# Swapping side chains on a minibinder for an S26 signal peptidase

The surface this binder covers has two parts: a largely hydrophobic helix near the target's N-terminus, and a neighboring patch made mostly of loops. The target is an S26 family signal peptidase from Alphaproteobacteria, possibly a single domain of it. The binder has 80 residues, forming two helices and a short tail.

Target sequence: MTYPWKTLSAAAVAVSFIAISMWIDPPPRLIWNASPSVPIGFYQVRIGYPVSRGDLAVVMPPPDMARFLDKGGYLPLGLPLLKRVAALPGQTVCRTGDMISIDGDAVALARNTDRLGRILPVWSGCRTLAADQLFFLNADREDSLDGRYFGPLPATTVTGRATPM

Starting binder: DLWERARAYRRRMARLKRRIADAIAEIIDVIINNDEFDDDTQRKLAKLVLKLITLAIRYHITKAKLRKVLQEAQASAPFQ

Predicted complex (target, then binder):
Amino acid sequence: MTYPWKTLSAAAVAVSFIAISMWIDPPPRLIWNASPSVPIGFYQVRIGYPVSRGDLAVVMPPPDMARFLDKGGYLPLGLPLLKRVAALPGQTVCRTGDMISIDGDAVALARNTDRLGRILPVWSGCRTLAADQLFFLNADREDSLDGRYFGPLPATTVTGRATPM
Amino acid sequence: DLWERARAYRRRMARLKRRIADAIAEIIDVIINNDEFDDDTQRKLAKLVLKLITLAIRYHITKAKLRKVLQEAQASAPFQ
């Protein structure tokens, strides 16, 4: 009997393609945004930073924030947020009561509760952003769950920059 | 609820991934531990490859269903 090179080659190819498809998960270059906090639709993702003020960032929440968002029904674990970079290192962000200010300019108001009447997180005081911090705020949306409630986040939470297609 | 459906799909995907890994290990074991590839061994290998392909298809279908559920859950969130 001849050695079954065709059978072994087919098995090796199938195993290789399936293993690659299952265990290699590259960062997405295209995402669908279903959240109305920014226009719904497809976004092209450019991997890496630095980001500039006004850029739409793909933000992976830190573990504690991610659990809060998932448990509250705001964002399932493993999904990113799409939020605008509103402040860069060296700028000062403050929350006084419900008012959010950046370098002394009032830019947004926080809500006390979500649409289900549940209490949203509160922070207070002023923070001057360190070199490794960013502040995310979708100021055009009153119901955006962003820096109003969580304050500054590490710059390492940004996995990419999004632009609408 | 949509979050429970998403968690159920994630559990199903985890189970399928384990079964795929086991099928791959079994295929490798058949290849390594057989000096002769007679008709019975080749038939066993073909059945394992078909099982692997079937499991992979189920995994990707479940992944697509999960993606749909996650998009619906994100759209319906009580704050954005």

Every structure and effect described here is computed, not measured. Each trial swaps binder residues in the baseline, the best design up to that point.

## Trial 1

Q: Is the A77D variant predicted to bind worse than the baseline?

A: Yes, worse. In the binder's tail, A77 rests on target Y74 and hydrogen-bonds through its backbone to target R115. Aspartate keeps the packing but loses that bond, while binder P78 and Q80 lose backbone bonds to target R115 and K83. The larger, charged side chain seems to unsettle the tail, despite a new salt bridge from binder K63 to target D25.

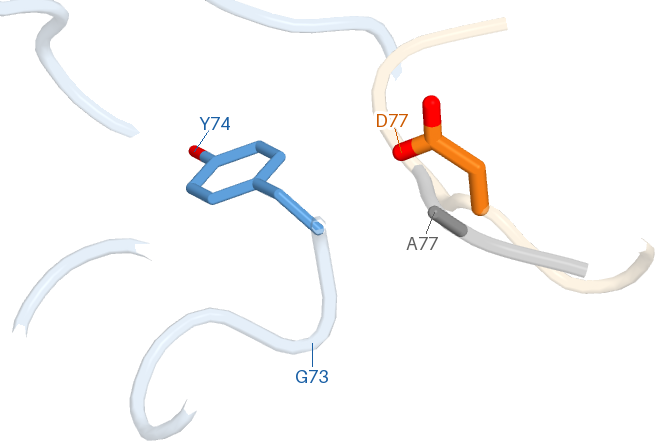
A77D near target G73 and Y74, with the old side chain in gray, the new one in orange and target residues in blue. These views use one predicted model apiece and draw its polar contacts as dashes; only those that persist from model to model count as bonds in the text.

## Trial 2

Q: Does I24V raise, lower or preserve predicted binding?

A: It lowers it. I24, in the binder's first helix, packs against target V15. Valine, one carbon shorter, hardly reaches it, which probably loosens the hydrophobic fit.

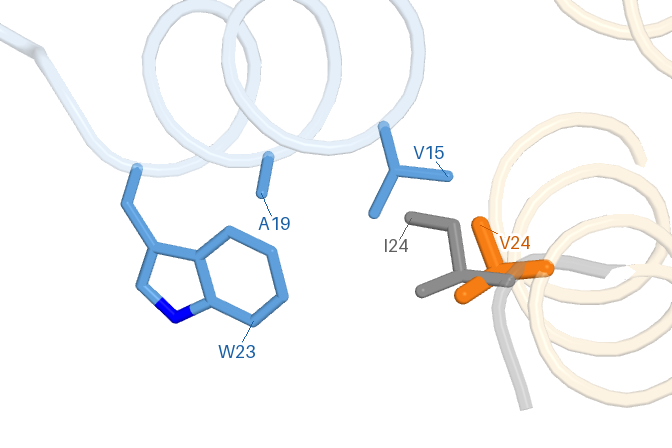
I24V with target V15, A19 and W23.

## Trial 3

Q: What would you expect L45V, in the second helix, to do to binding?

A: Probably strengthen it. Leucine packs on target A11, whereas valine only grazes it, and binder Q42 gains a hydrogen bond to target T7. Less bulk may let the helices settle together differently. V45 joins the baseline.

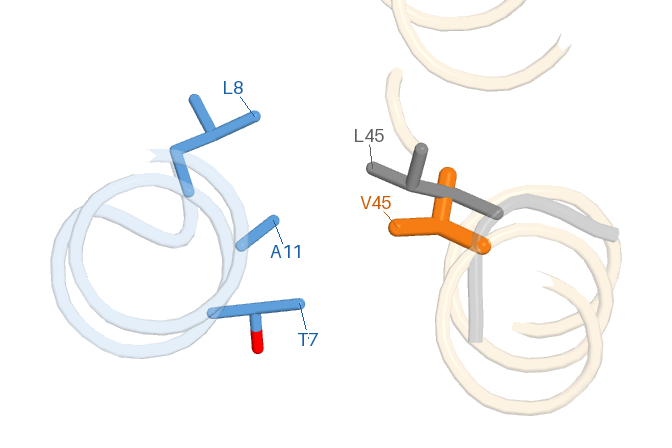
L45V with target T7, L8 and A11.

## Trial 4

Q: Is Q80N expected to bind worse than the baseline?

A: No, they're comparable. The binder's terminal glutamine hydrogen-bonds to target S35 and packs on S35 and P36. The shorter asparagine gives this up but keeps the backbone bonds to target K83 and D143, suggesting that the backbone matters more here. Q80 stays.

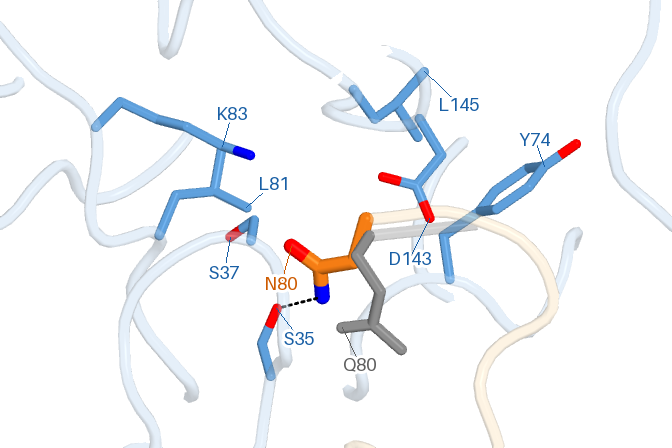
Q80N amid target residues including S35, K83 and D143.

## Trial 5

Q: Do K17E and E36T together raise, lower or preserve predicted binding?

A: They lower it. In the first helix, K17 lies against target M22 and W23, but glutamate keeps only M22. Binder loop position 36 touches target M1 before and after. Losing the tryptophan is a plausible cause, though this trial cannot separate the swaps.

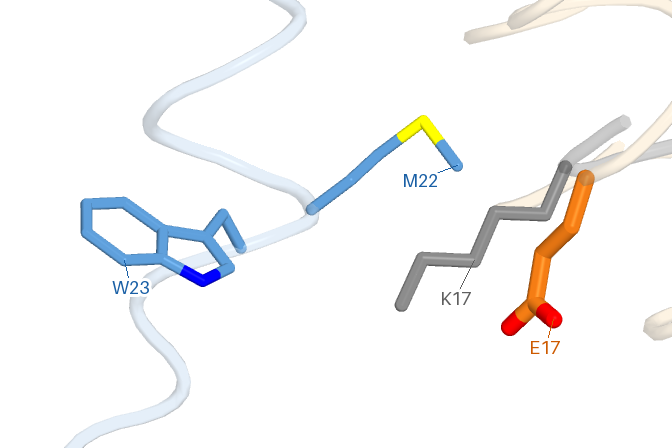
K17E with target M22 and W23.

## Trial 6

Q: What is F79K expected to do to binding, if anything?

A: Probably weaken it greatly. The tail's F79 nestles in a target pocket that includes Y74, L120, L145 and Y149. With lysine, the binder has no reliable predicted placement. Burying a charge among these aromatic and aliphatic side chains is likely costly.

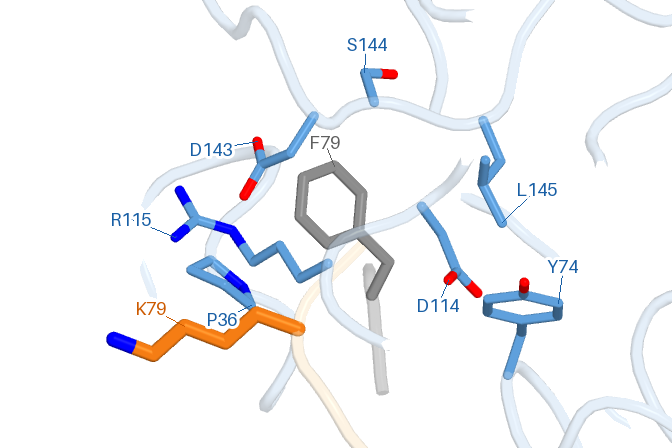
F79K amid target residues including Y74, D143 and L145.

## Trial 7

Q: Is the variant with Q74V and F79M predicted to bind worse than the baseline?

A: No, it's better. Late in the second helix, binder Q74 touches target S35 and L75, while valine touches A34 and S35. Methionine, hydrophobic and flexible, keeps the pocket's tyrosines and leucines but lets go of target R111 and S144. Neither swap can be credited from this trial alone, and both join the baseline.

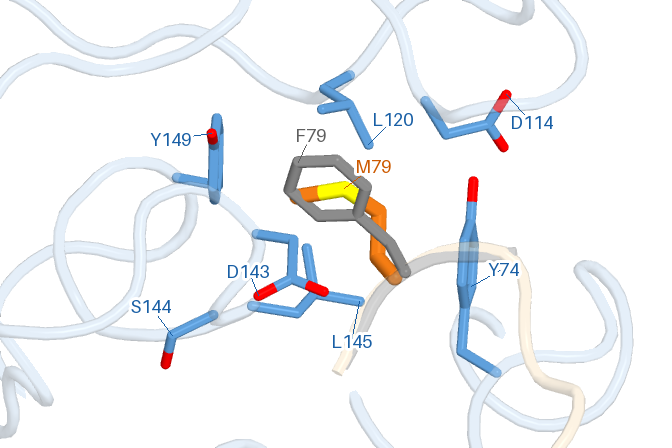
F79M amid target residues including Y74, L120, L145 and Y149.

## Trial 8

Q: Does A77S raise, lower or preserve predicted binding?

A: It preserves it. Serine retains alanine's contacts with target Y74 and R115 and adds a hydrogen bond to the Y74 backbone. It is apparently small enough to fit, but the extra bond brings no clear benefit. A77 stays.

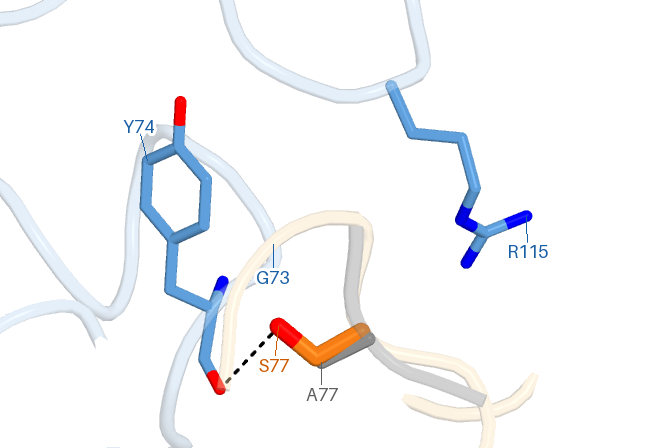
A77S with target G73, Y74 and R115.

## Trial 9

Q: What would you expect R10V and A21I, both in the first helix, to do to binding?

A: Probably weaken it severely. In the baseline, R10 hydrogen-bonds to the backbone of target L77, and A21 sits against target W23. Valine's side chain cannot make that bond, and isoleucine may crowd the tryptophan. The variant yields no dependable model of the complex, and either swap could be responsible.

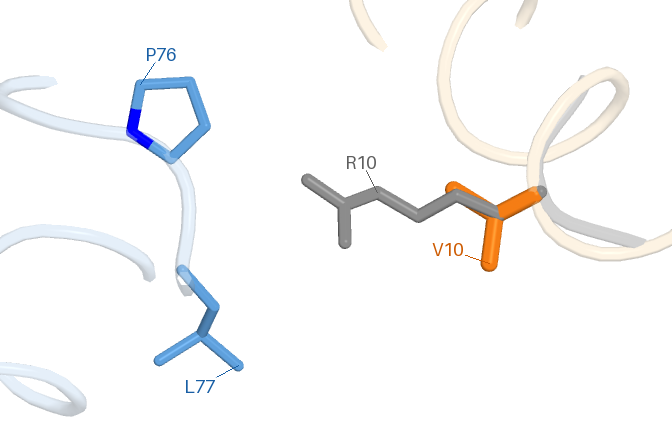
R10V near target P76 and L77, with the variant laid onto the earlier design's pose.

## Trial 10

Q: Is K17A predicted to bind worse than the baseline?

A: Yes, worse. Lysine spans target M22 and W23, while alanine just brushes M22. Binder I20 and A21 also lose W23. Lysine's long hydrocarbon stem may help hold this cluster together.

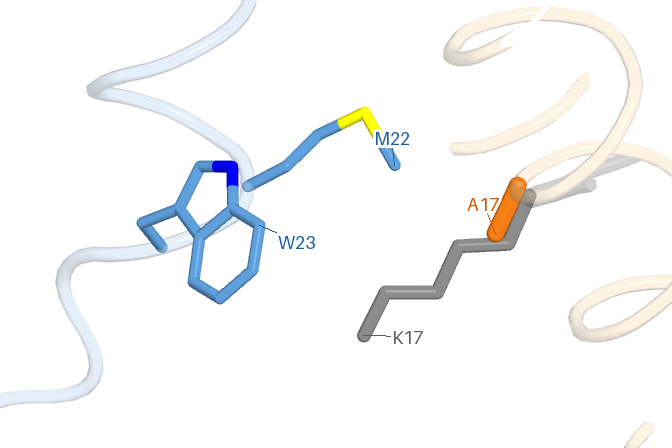
K17A with target M22 and W23.

## Trial 11

Q: Does V49L raise, lower or preserve predicted binding?

A: It preserves it. Both side chains pack from the second helix onto target A11, so the extra carbon seems tolerated but unrewarded. V49 stays.

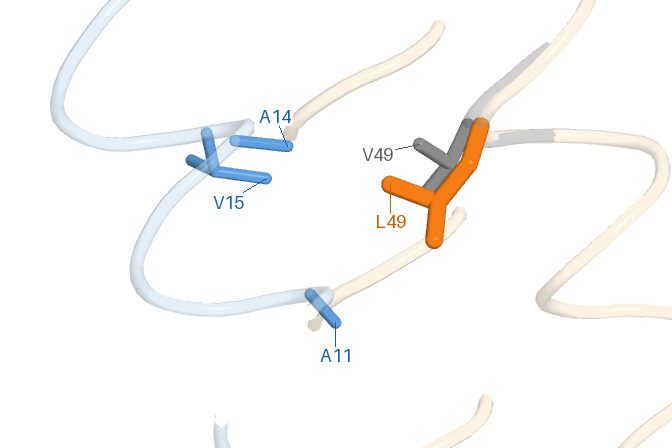
V49L with target A11, A14 and V15.

## Trial 12

Q: What would you expect K17E on its own to do to binding?

A: Probably weaken it. Like alanine, glutamate scarcely meets target M22, and binder positions 17, 20 and 21 all lose target W23. This swap alone could therefore account for trial 5. Since neutral alanine also falls short, the likely cause is the loss of lysine's reach or positive charge, beyond any cost of adding an acid.

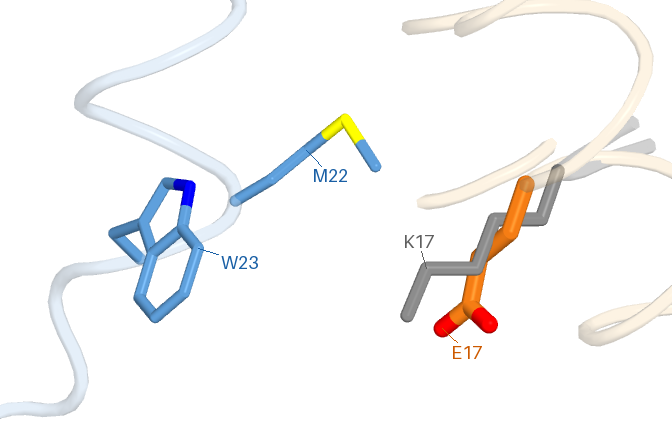
K17E with target M22 and W23.

## Trial 13

Q: Is S76D predicted to bind worse than the baseline?

A: No, they're comparable. At the end of the second helix, serine has only glancing contact with target R115. Aspartate hydrogen-bonds to it through the backbone, but forms no salt bridge, which may be why the charge adds little. S76 stays.

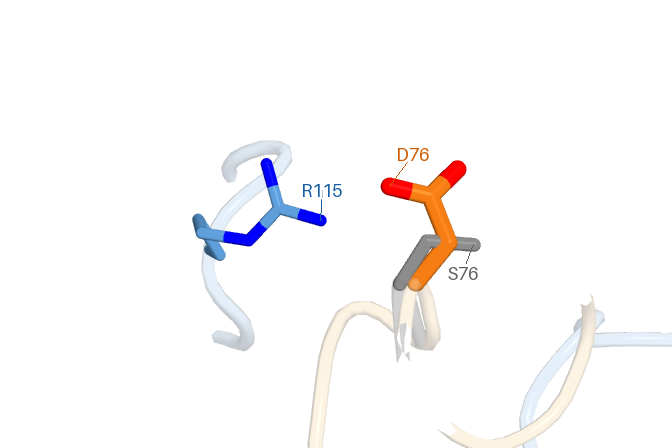
S76D with target R115.

## Trial 14

Q: Does the reversal M79F raise, lower or preserve predicted binding?

A: It preserves it. Phenylalanine regains target R111 and S144, yet either hydrophobic side chain appears to fill the pocket adequately. This points to Q74V as the main source of trial 7's gain. M79 stays.

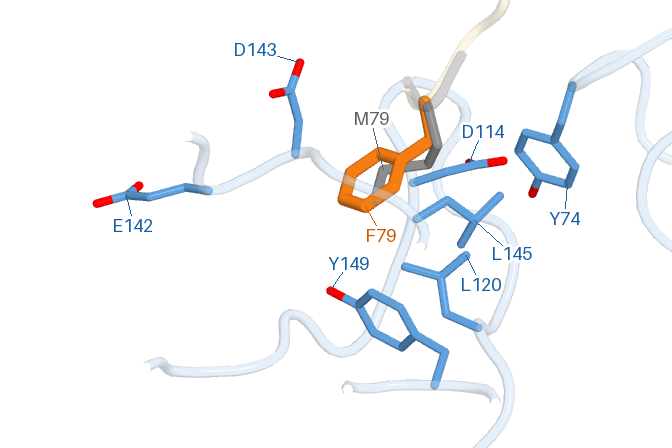
M79F amid target residues including Y74, L120, L145 and Y149.

## Trial 15

Q: What is A77Y expected to do to binding?

A: Probably weaken it drastically. Alanine tucks against target Y74 with its backbone bonded to target R115, but tyrosine leaves the binder without a credible predicted position. Taken with the serine and aspartate results, this suggests room for only a small side chain.

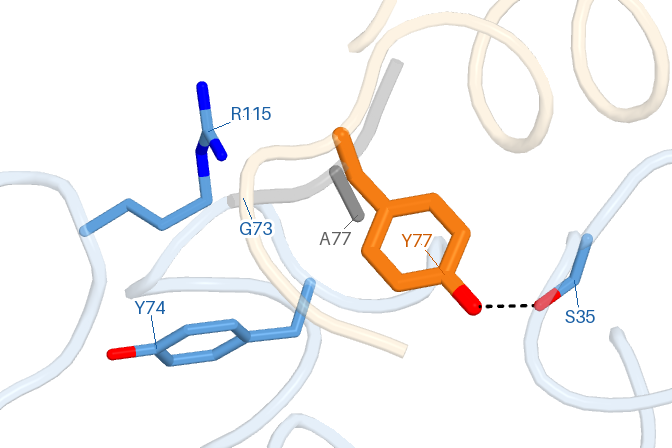
A77Y with target S35, G73, Y74 and R115.

## Trial 16

Q: Is I20A, in the first helix, predicted to bind worse than the baseline?

A: No, it's far better. Alanine still touches target M22 and W23, as isoleucine does. Binder I24 now reaches W23, and binder A56 and F37 gain target M22 and Y3, respectively, although binder I27 and V49 lose target V15 and A11. Removing bulk plausibly lets the target helix seat more snugly. A20 is kept.

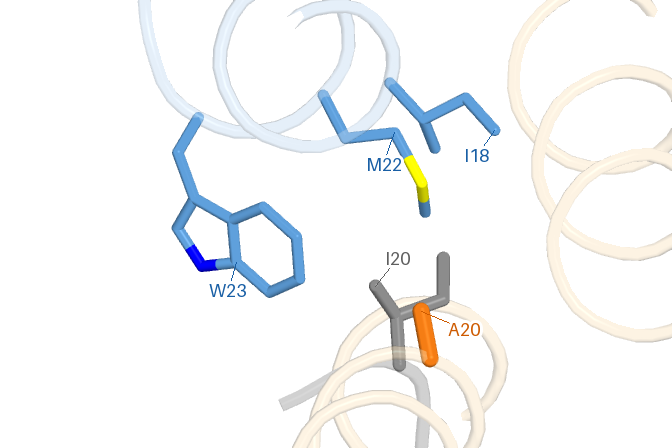
I20A with target I18, M22 and W23.

## What this target wants

The best design carries I20A, L45V, Q74V and F79M, and its predicted binding is far better than that of the starting binder.

Final binder: DLWERARAYRRRMARLKRRAADAIAEIIDVIINNDEFDDDTQRKVAKLVLKLITLAIRYHITKAKLRKVLQEAVASAPMQ

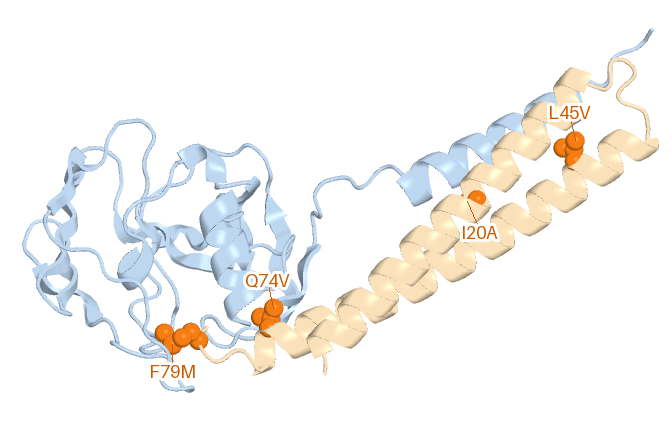
The final complex, with the target in pale blue, the binder in pale orange and side chains that differ from the start as orange spheres.

Along the target's N-terminal helix, the predictions favor carefully sized side chains. Around target M22 and W23, they favor a long lysine at binder position 17 and a small alanine at 20. They prefer isoleucine to valine at 24, facing target V15, but valine to leucine at 45. Position 49 accepts valine or leucine.

At the loop patch, they favor valine at binder position 74, alanine or serine at 77, and methionine or phenylalanine in the pocket at 79. The tail's backbone bonds to target R115, K83 and D143 appear worth protecting, whereas the swaps at 76 and 80 make little difference.

The predictions argue against lysine at 79, aspartate or tyrosine at 77, and alanine or glutamate at 17. Binder R10 and A21 are safest retained, although they are only tested together.